The target was a DUF2007 domain-containing protein from Bacteroidota.

Target sequence: MDLVTIRSFDSYIDANIILGRLQEEGIVCFLKDEYTATILSNAIGNIKLVVPENQAERAKELLQQFDGEQKLP

Starting binder sequence: STAVARRVIRRLRRLLRAGDASRRDYRRFLIRSKREFERQDSRHYKKAARLTKRIIKKLDASKRPVFVMRAFLRNLKPILVEMLQ

Backbone model:
Amino acid sequence: MDLVTIRSFDSYIDANIILGRLQEEGIVCFLKDEYTATILSNAIGNIKLVVPENQAERAKELLQQFDGEQKLP
Amino acid sequence: STAVARRVIRRLRRLLRAGDASRRDYRRFLIRSKREFERQDSRHYKKAARLTKRIIKKLDASKRPVFVMRAFLRNLKPILVEMLQ
Repeated sequence: MDLVTIRSFDSYIDANIILGRLQEEGIVCFLKDEYTATILSNAIGNIKLVVPENQAERAKELLQQFDGEQKLP
Repeated sequence: STAVARRVIRRLRRLLRAGDASRRDYRRFLIRSKREFERQDSRHYKKAARLTKRIIKKLDASKRPVFVMRAFLRNLKPILVEMLQ
């Protein structure tokens, strides 16, 4: 099962917020490239949220829903 | 030397398990936790205090406080693990 990146972050806090929300919806997801972010002292937004290919469309739909919540007044 | 971190994690888990905490309750918890971390003389607790400060900012801007608090727990645990090494 291949993993695909659906979003990139420059903060472990933001990444873990989204990761937790996706996991609550039953999405299998992980943060990738934690080693690179640590080595670069988080100067580069290099934290990647990855999911299995067969959940990528659902995960992307959920992310769009989450983004819509942030734009509400 | 891990006592403060363990206590904060226990209290955080209890707060989240109860499921009835308001944003104000979460914020009060974070301010208290940050103060406890700042009283310690170690680099790990300085790191925990910086994390907590960033979490407060995220909490204030979030429409979903509980996920911010869960992210706090997820980021705090690795600092505790580092202290045990």

All structures and binding effects were model predictions, which experiments might not reproduce.

The first variant carried isoleucine in place of Leu51 and threonine in place of Ile55, both in binder helix 3. For binding to the target, the pair was predicted to be detrimental relative to the starting design, which remained the baseline. Both original residues had rested against target Ile13, whereas the variant could not be placed reliably. Reshaping one side chain and making the other smaller and more polar may have loosened this hydrophobic cluster.

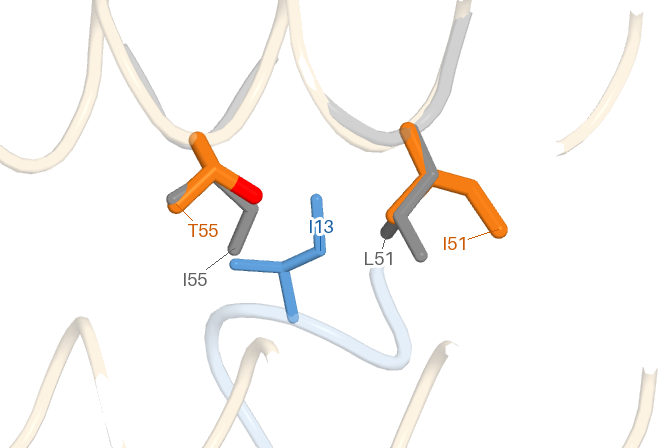
Isoleucine in place of Leu51 and threonine in place of Ile55 are overlaid on the baseline pose near target Ile13, with old side chains gray, new ones orange and target residues blue. Only one of the repeated predictions is pictured each time, with dashes for its possible hydrogen bonds; some don't hold up in repeat predictions, and the text doesn't count them.

With tyrosine in place of both Arg54 in helix 3 and Arg64 in the following loop, predicted binding strength seemed lower than for the baseline. Arg54 had hydrogen-bonded to target Ser11 and touched Ile13, while Arg64 had formed a salt bridge with target Glu69 despite lying near the like-charged Arg21. No dependable binding geometry emerged, and the effects of the two mutations could not be separated.

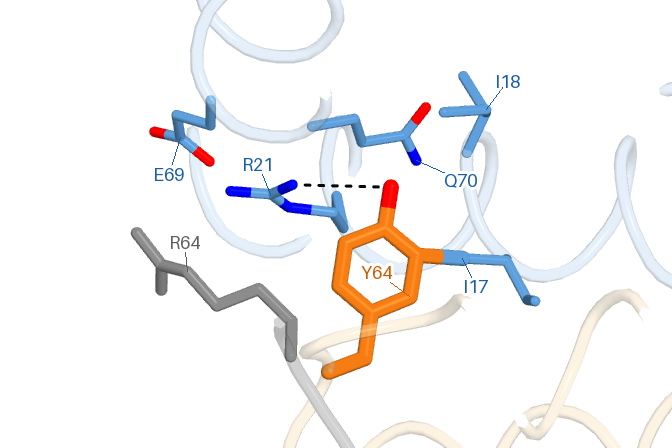
Tyrosine in place of Arg64 is shown with target Ile17, Ile18, Arg21, Glu69 and Gln70.

In comparison to the baseline, the binder carrying tryptophan in place of Leu51 and isoleucine in place of Phe67 showed a loss of predicted affinity. Leu51 had met target Ile13, and Phe67, in helix 4, had covered target Gly20, Arg21 and Glu24. The variant's placement was uncertain, but a flat ring plausibly suited the shallow surface at the glycine better than a branched side chain, and tryptophan may have crowded Ile13.

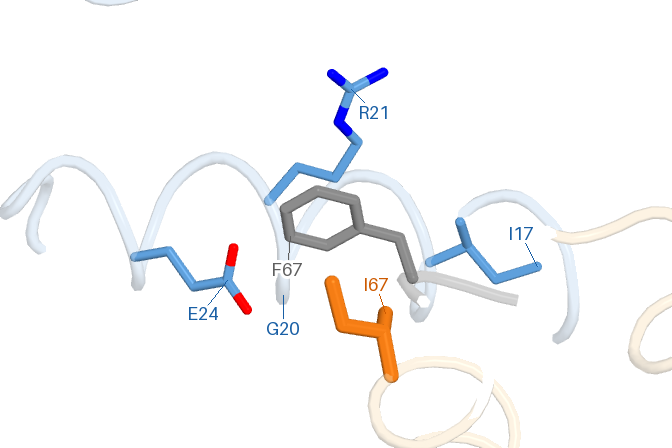
Isoleucine in place of Phe67 is shown with target Ile17, Gly20, Arg21 and Glu24.

The variant with glutamine in place of Lys58 in helix 3 and tyrosine in place of Arg74 in helix 4 was expected to bind the target worse. Lys58 had paired with target Asp14, and Arg74 had lain against target Asn16 while hydrogen-bonding to Gln23. The new contacts were unresolved, although a neutral glutamine could not have preserved the salt bridge.

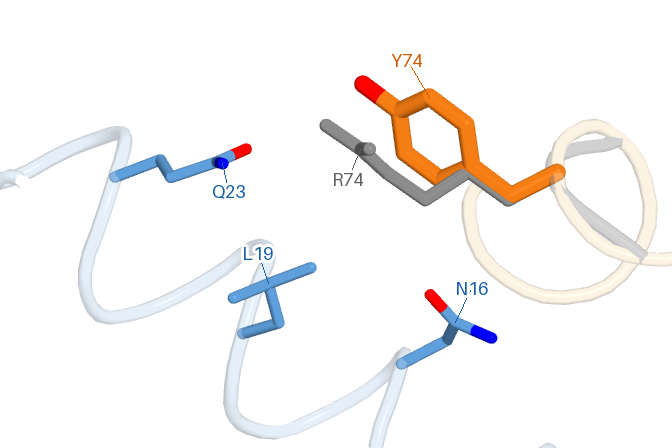
Tyrosine in place of Arg74 is overlaid on the baseline pose near target Asn16, Leu19 and Gln23.

Methionine in place of Arg70, in helix 4, was computed to be detrimental to binding. The arginine had formed a salt bridge with target Glu24, and without it the binder had no well-defined position. Because methionine is also long and flexible but is uncharged, this single mutation suggested that the charge mattered.

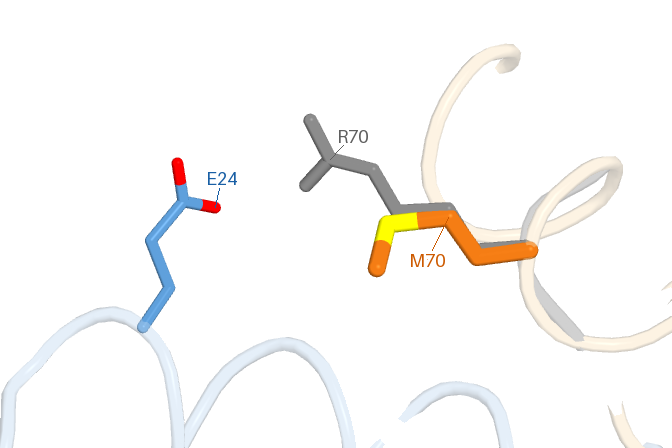
Methionine in place of Arg70 is overlaid on the baseline pose beside target Glu24.

Modelled binding strength for the variant with tryptophan in place of Arg54 and phenylalanine in place of the loop residue Lys63 appeared lower than for the baseline. Arg54 had engaged target Ser11 and Ile13, and Lys63 had hydrogen-bonded to the backbone of target Glu69 and Leu72. Bulky rings may have been poor substitutes at these partly polar sites, but the complex was too uncertain to show how.

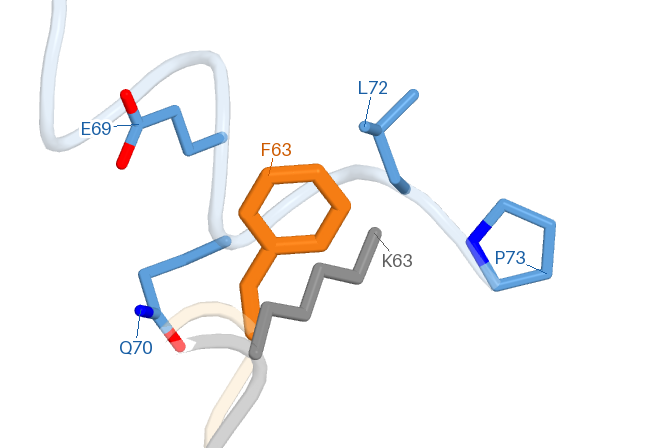
Phenylalanine in place of Lys63 is shown with target Glu69, Gln70, Leu72 and Pro73.

Relative to the baseline, the binder with serine in place of Lys63 showed essentially no change in predicted affinity, and the mutation was not adopted. Serine was probably too short to reproduce the lysine's bonds to the backbone of target Glu69 and Leu72, implying that they contributed little. That reading was tentative, since this variant also lacked a reliable placement.

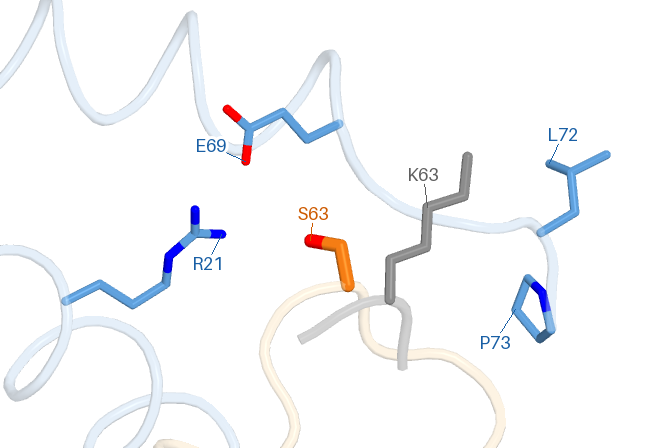
Serine in place of Lys63 is shown with target Arg21, Glu69, Leu72 and Pro73.

The variant with isoleucine in place of Asn75, in helix 4, was predicted to bind the target better and became the baseline. Asparagine had only grazed target Tyr12, Ile13 and Asn16, whereas isoleucine nestled against them. A branched hydrocarbon presumably complemented this largely nonpolar patch better than an amide, which is costly to bury without hydrogen-bond partners.

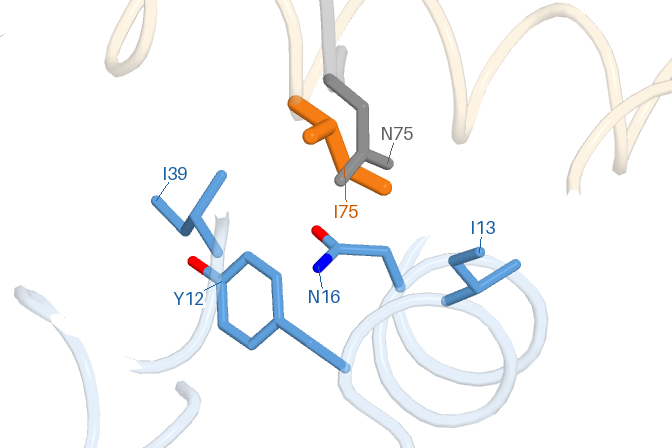
Isoleucine in place of Asn75 is shown with target Tyr12, Ile13, Asn16 and Ile39.

Alanine in place of Leu51, together with tyrosine in place of Arg74, was strongly detrimental to predicted binding. In the baseline, Leu51 had contacted target Ile13, while Arg74 had lain along target Asn16 and Leu19 and hydrogen-bonded to Gln23. No trustworthy arrangement was found for the variant. Alanine probably left a gap, and a rigid ring may not have followed the arginine's path, although neither effect was isolated.

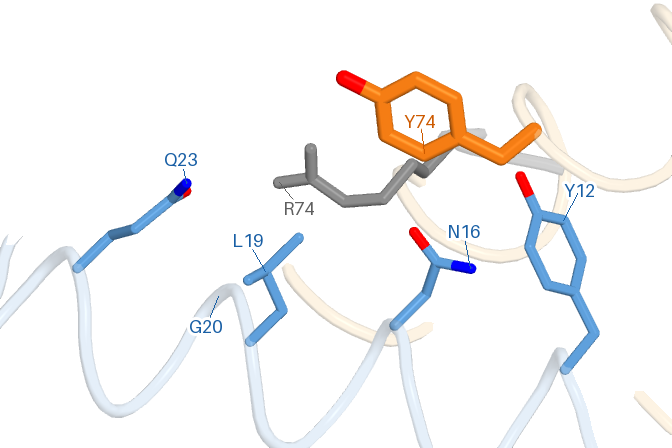
Tyrosine in place of Arg74 is shown with target Tyr12, Asn16, Leu19, Gly20 and Gln23.

With methionine in place of Ala71, in helix 4, computed binding strength seemed far lower than for the baseline. The alanine's methyl group had fitted against target Asn16 and Ile17, and the variant no longer settled into a clear position. The two helices probably approached too closely here to admit a long side chain, even a hydrophobic one.

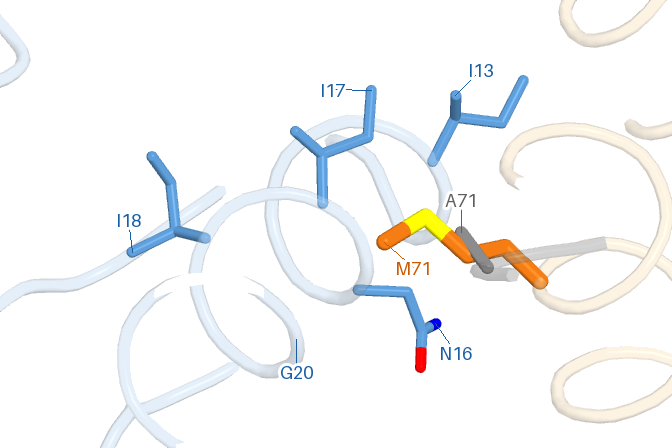
Methionine in place of Ala71 is shown with target Ile13, Asn16, Ile17, Ile18 and Gly20.

Compared with the baseline, the binder carrying arginine in place of both Ser33 in helix 2 and Pro78 in helix 4 showed a gain in predicted affinity, and both mutations were retained. Pro78 had touched target Ile39, whereas Arg78 hydrogen-bonded to target Tyr12, lay against Glu34 and Thr36, and formed a salt bridge with Glu34. Elsewhere, binder Arg54 reached target Leu40 and binder Ile75 reached target Ile39, while binder Arg74 lost its packing against target Asn16. Position 33 made no persistent target contact in either form. The new polar contacts and the removal of a proline from a helix were plausible explanations, but a contribution from Arg33 could not be excluded.

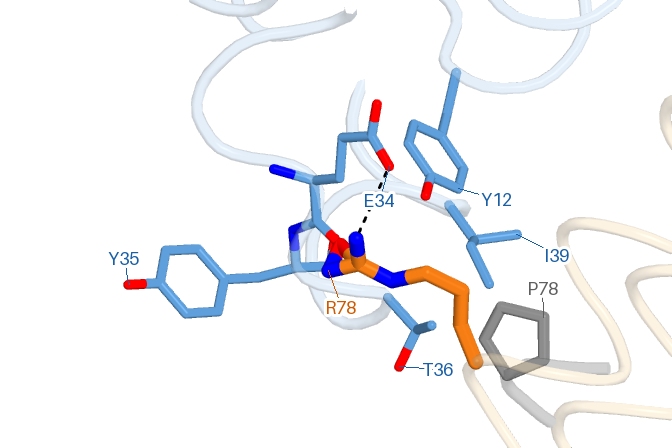
Arginine in place of Pro78 is shown with target Tyr12, Glu34, Tyr35, Thr36 and Ile39.

The variant with serine in place of Asp20 and glycine in place of Ala21 was expected to bind better, and it became the baseline. These binder loop positions had no lasting contact with the target before or after mutation, so the contacts did not explain the result. An indirect effect through loop conformation or net charge was possible.

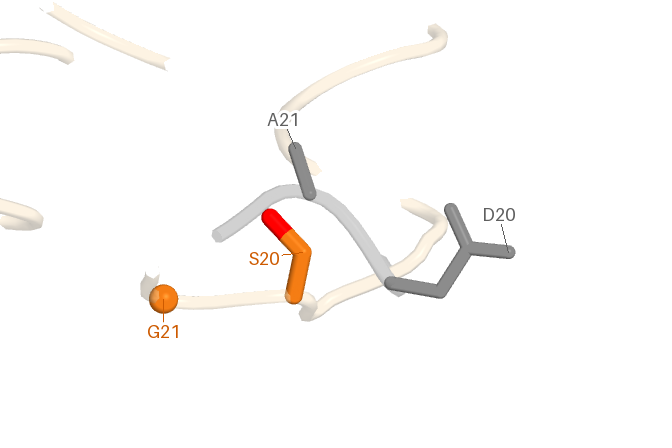
Serine in place of Asp20 and glycine in place of Ala21 are shown, with no target residue near enough to be drawn.

For binding to the target, alanine in place of Lys63 combined with leucine in place of Arg78 was modelled as detrimental. Ala63 gave up a hydrogen bond to the backbone of target Glu69. Leu78 still touched target Tyr12 but lacked the hydrogen bonds that arginine had made to that residue and to the Glu34 backbone. Since serine had earlier been tolerated at position 63, the loss at position 78 seemed the likelier cause.

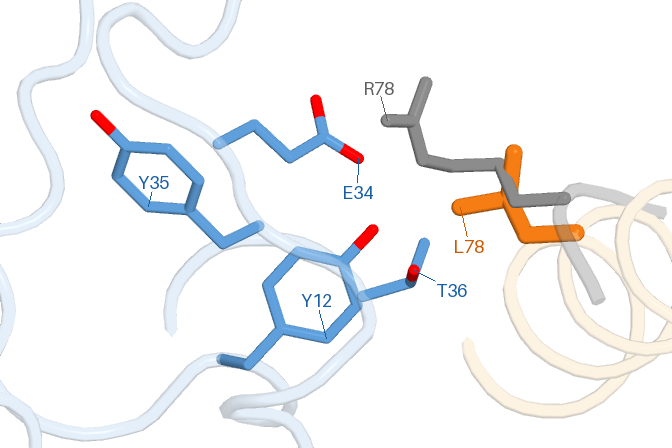
Leucine in place of Arg78 is shown with target Tyr12, Glu34, Tyr35 and Thr36.

Predicted binding strength with isoleucine in place of Ala48 and glutamine in place of Arg54, both in helix 3, appeared higher than for the baseline, and the pair was carried forward. Ile48 brushed target Leu40, which alanine had not steadily reached, while Gln54 kept the contact with target Ile13 but not that with Leu40. Binder Arg50 also left Leu40, whereas binder His44 and Ile79 closed against it and Lys47 hydrogen-bonded to its backbone. The benefit may have come from this rearrangement around an exposed hydrophobic residue, with neither mutation separately responsible as far as could be shown.

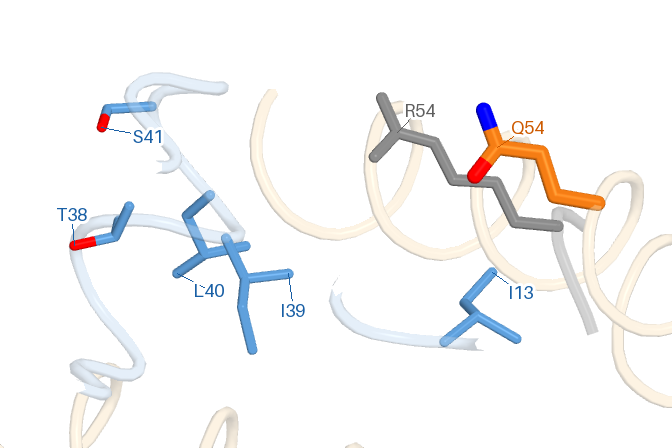
Glutamine in place of Arg54 is shown with target Ile13, Thr38, Ile39, Leu40 and Ser41.

Against this baseline, the binder with methionine in place of Ile55 and aspartate in place of Ile75 showed a large loss of computed affinity. Ile55 had adjoined target Ile13, and Ile75 had occupied the patch formed by target Tyr12, Ile13 and Asn16. The variant could not be positioned with confidence. Burying a carboxylate in that patch would probably have been costly, although the methionine may also have contributed.

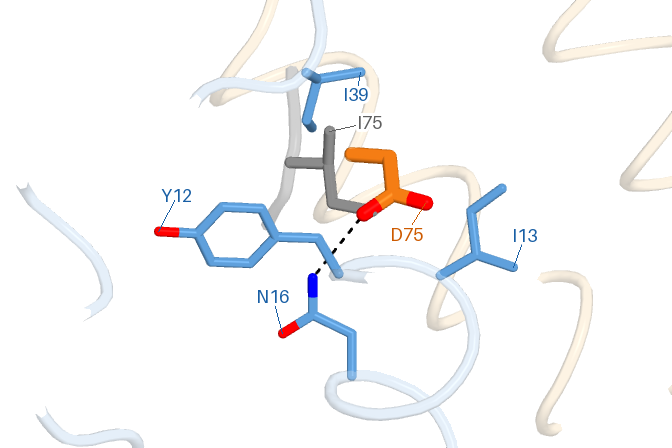
Aspartate in place of Ile75 is shown with target Tyr12, Ile13, Asn16 and Ile39.

The variant with alanine in place of Arg64 was predicted to bind much worse. In the baseline, this arginine's only notable interaction had been its proximity to target Arg21, an apparent repulsion, yet removing it left the complex poorly defined. The contacts did not account for the loss. The arginine may have supported the binder's loop or retained some attraction to target Glu69, its partner in the starting design.

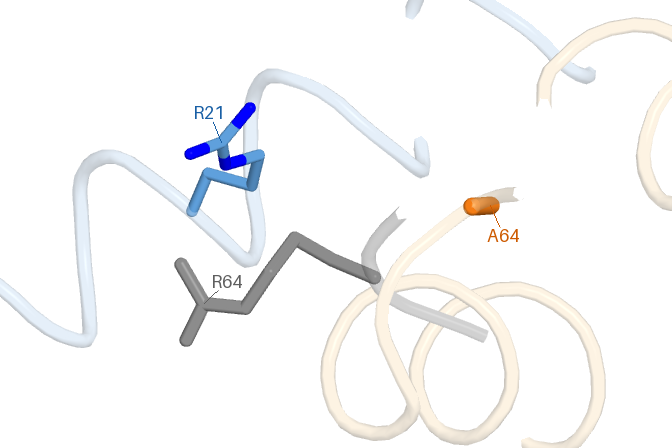
Alanine in place of Arg64 is overlaid on the baseline pose beside target Arg21.

Arginine in place of Lys58, with glutamate in place of Ala71, was highly detrimental to modelled binding. Lys58 had lain against target Ile13 and paired with Asp14, but the binder now adopted a different pose, in which Arg58 merely skimmed target Gln23. Glu71 made no stable contact, whereas alanine had met target Asn16 and Ile17. As with methionine, a lack of room at position 71 was a plausible cause, though the lysine mutation was not tested alone.

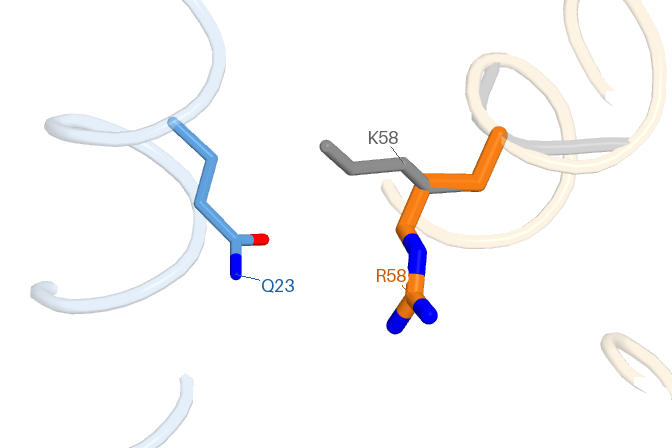
Arginine in place of Lys58 is shown near target Gln23, with the baseline binder overlaid on the variant's pose.

With tryptophan in place of Phe67 and leucine in place of Phe72, both in helix 4, expected binding strength was far below that of the baseline. The binder shifted, and Trp67 exchanged the phenylalanine's site over target Gly20, Arg21 and Glu24 for contacts with target Ile17, Arg21, Phe66 and Gln70 and a hydrogen bond to Glu69. Leu72 reached target Ile17 from a previously unengaged position. Other contacts formed too, but binder Ile55 left target Ile13 and binder Arg70 lost its salt bridge to target Glu24. The new interactions apparently did not compensate for those displaced.

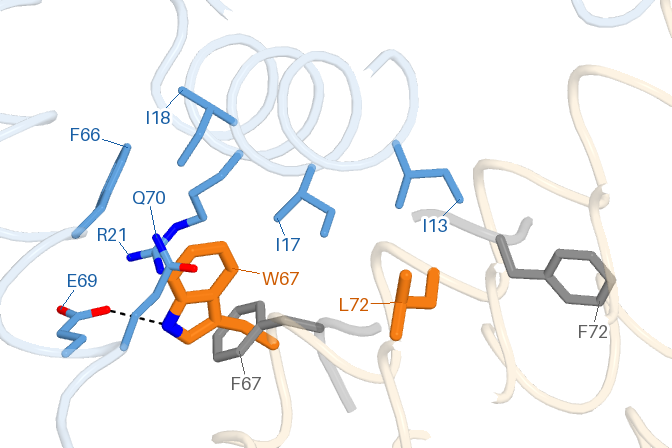
Tryptophan in place of Phe67 and leucine in place of Phe72 are shown near target Ile17, Arg21, Phe66, Glu69 and Gln70, with the baseline binder overlaid on the variant's pose.

In comparison to the baseline, the binder carrying phenylalanine in place of Ile75 showed a large loss of predicted affinity. The ring still met target Tyr12 and Ile13 but traded Asn16 for Ile39. Despite some added contacts elsewhere, binder Leu51 and Lys58 no longer lay against target Ile13, and binder Arg74 left target Leu19. The larger side chain probably pushed its neighbors out of position, suggesting that this site selected for shape as well as hydrophobicity.

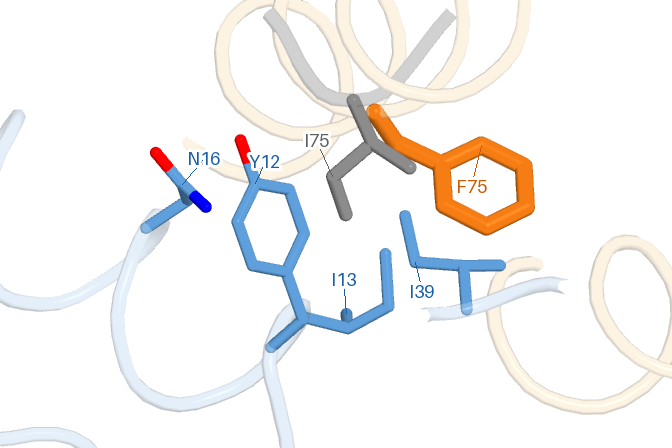
Phenylalanine in place of Ile75 is shown with target Tyr12, Ile13, Asn16 and Ile39.

The best design overall contained the new residues Ser20, Gly21, Arg33, Ile48, Gln54, Ile75 and Arg78. It was predicted to bind far better than the starting design, through a confidently modelled interface.

Final binder sequence: STAVARRVIRRLRRLLRAGSGSRRDYRRFLIRRKREFERQDSRHYKKIARLTKQIIKKLDASKRPVFVMRAFLRILKRILVEMLQ

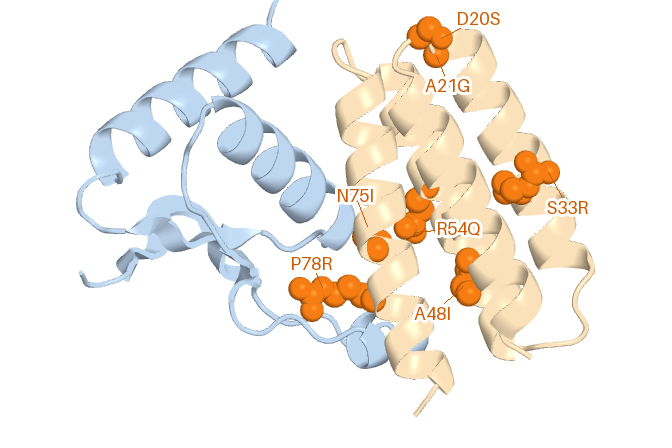
The final complex is shown with the target pale blue, the binder pale orange and the side chains that differ from the starting design as orange spheres.

Taken together, the predictions favored a binder whose helices 3 and 4 presented a closely fitted hydrophobic surface. Medium-sized aliphatic residues at binder positions 51, 55 and 75 surrounded target Ile13, with isoleucine the best residue tried at 75. A small alanine at 71 suited the close approach to target Asn16 and Ile17, and phenylalanine at 67 covered the surface around target Gly20. Binder His44, Lys47 and Ile79 extended the interface around target Leu40.

Around this center, the predictions favored positive side chains facing the target's acidic residues: binder Lys58 at Asp14, Arg70 at Glu24, and Arg74 and Arg78 at Glu34. They also favored keeping binder Arg64 despite its like-charged neighbor, whereas Lys63 appeared replaceable by serine. Single mutations argued most directly against a long side chain at 71, an aromatic ring at 75 and removal of the arginines at 64 or 70. Paired mutations suggested, less conclusively, avoiding a negative charge at 71 or 75, a differently shaped side chain at 51 or 67, and a purely nonpolar residue at 78.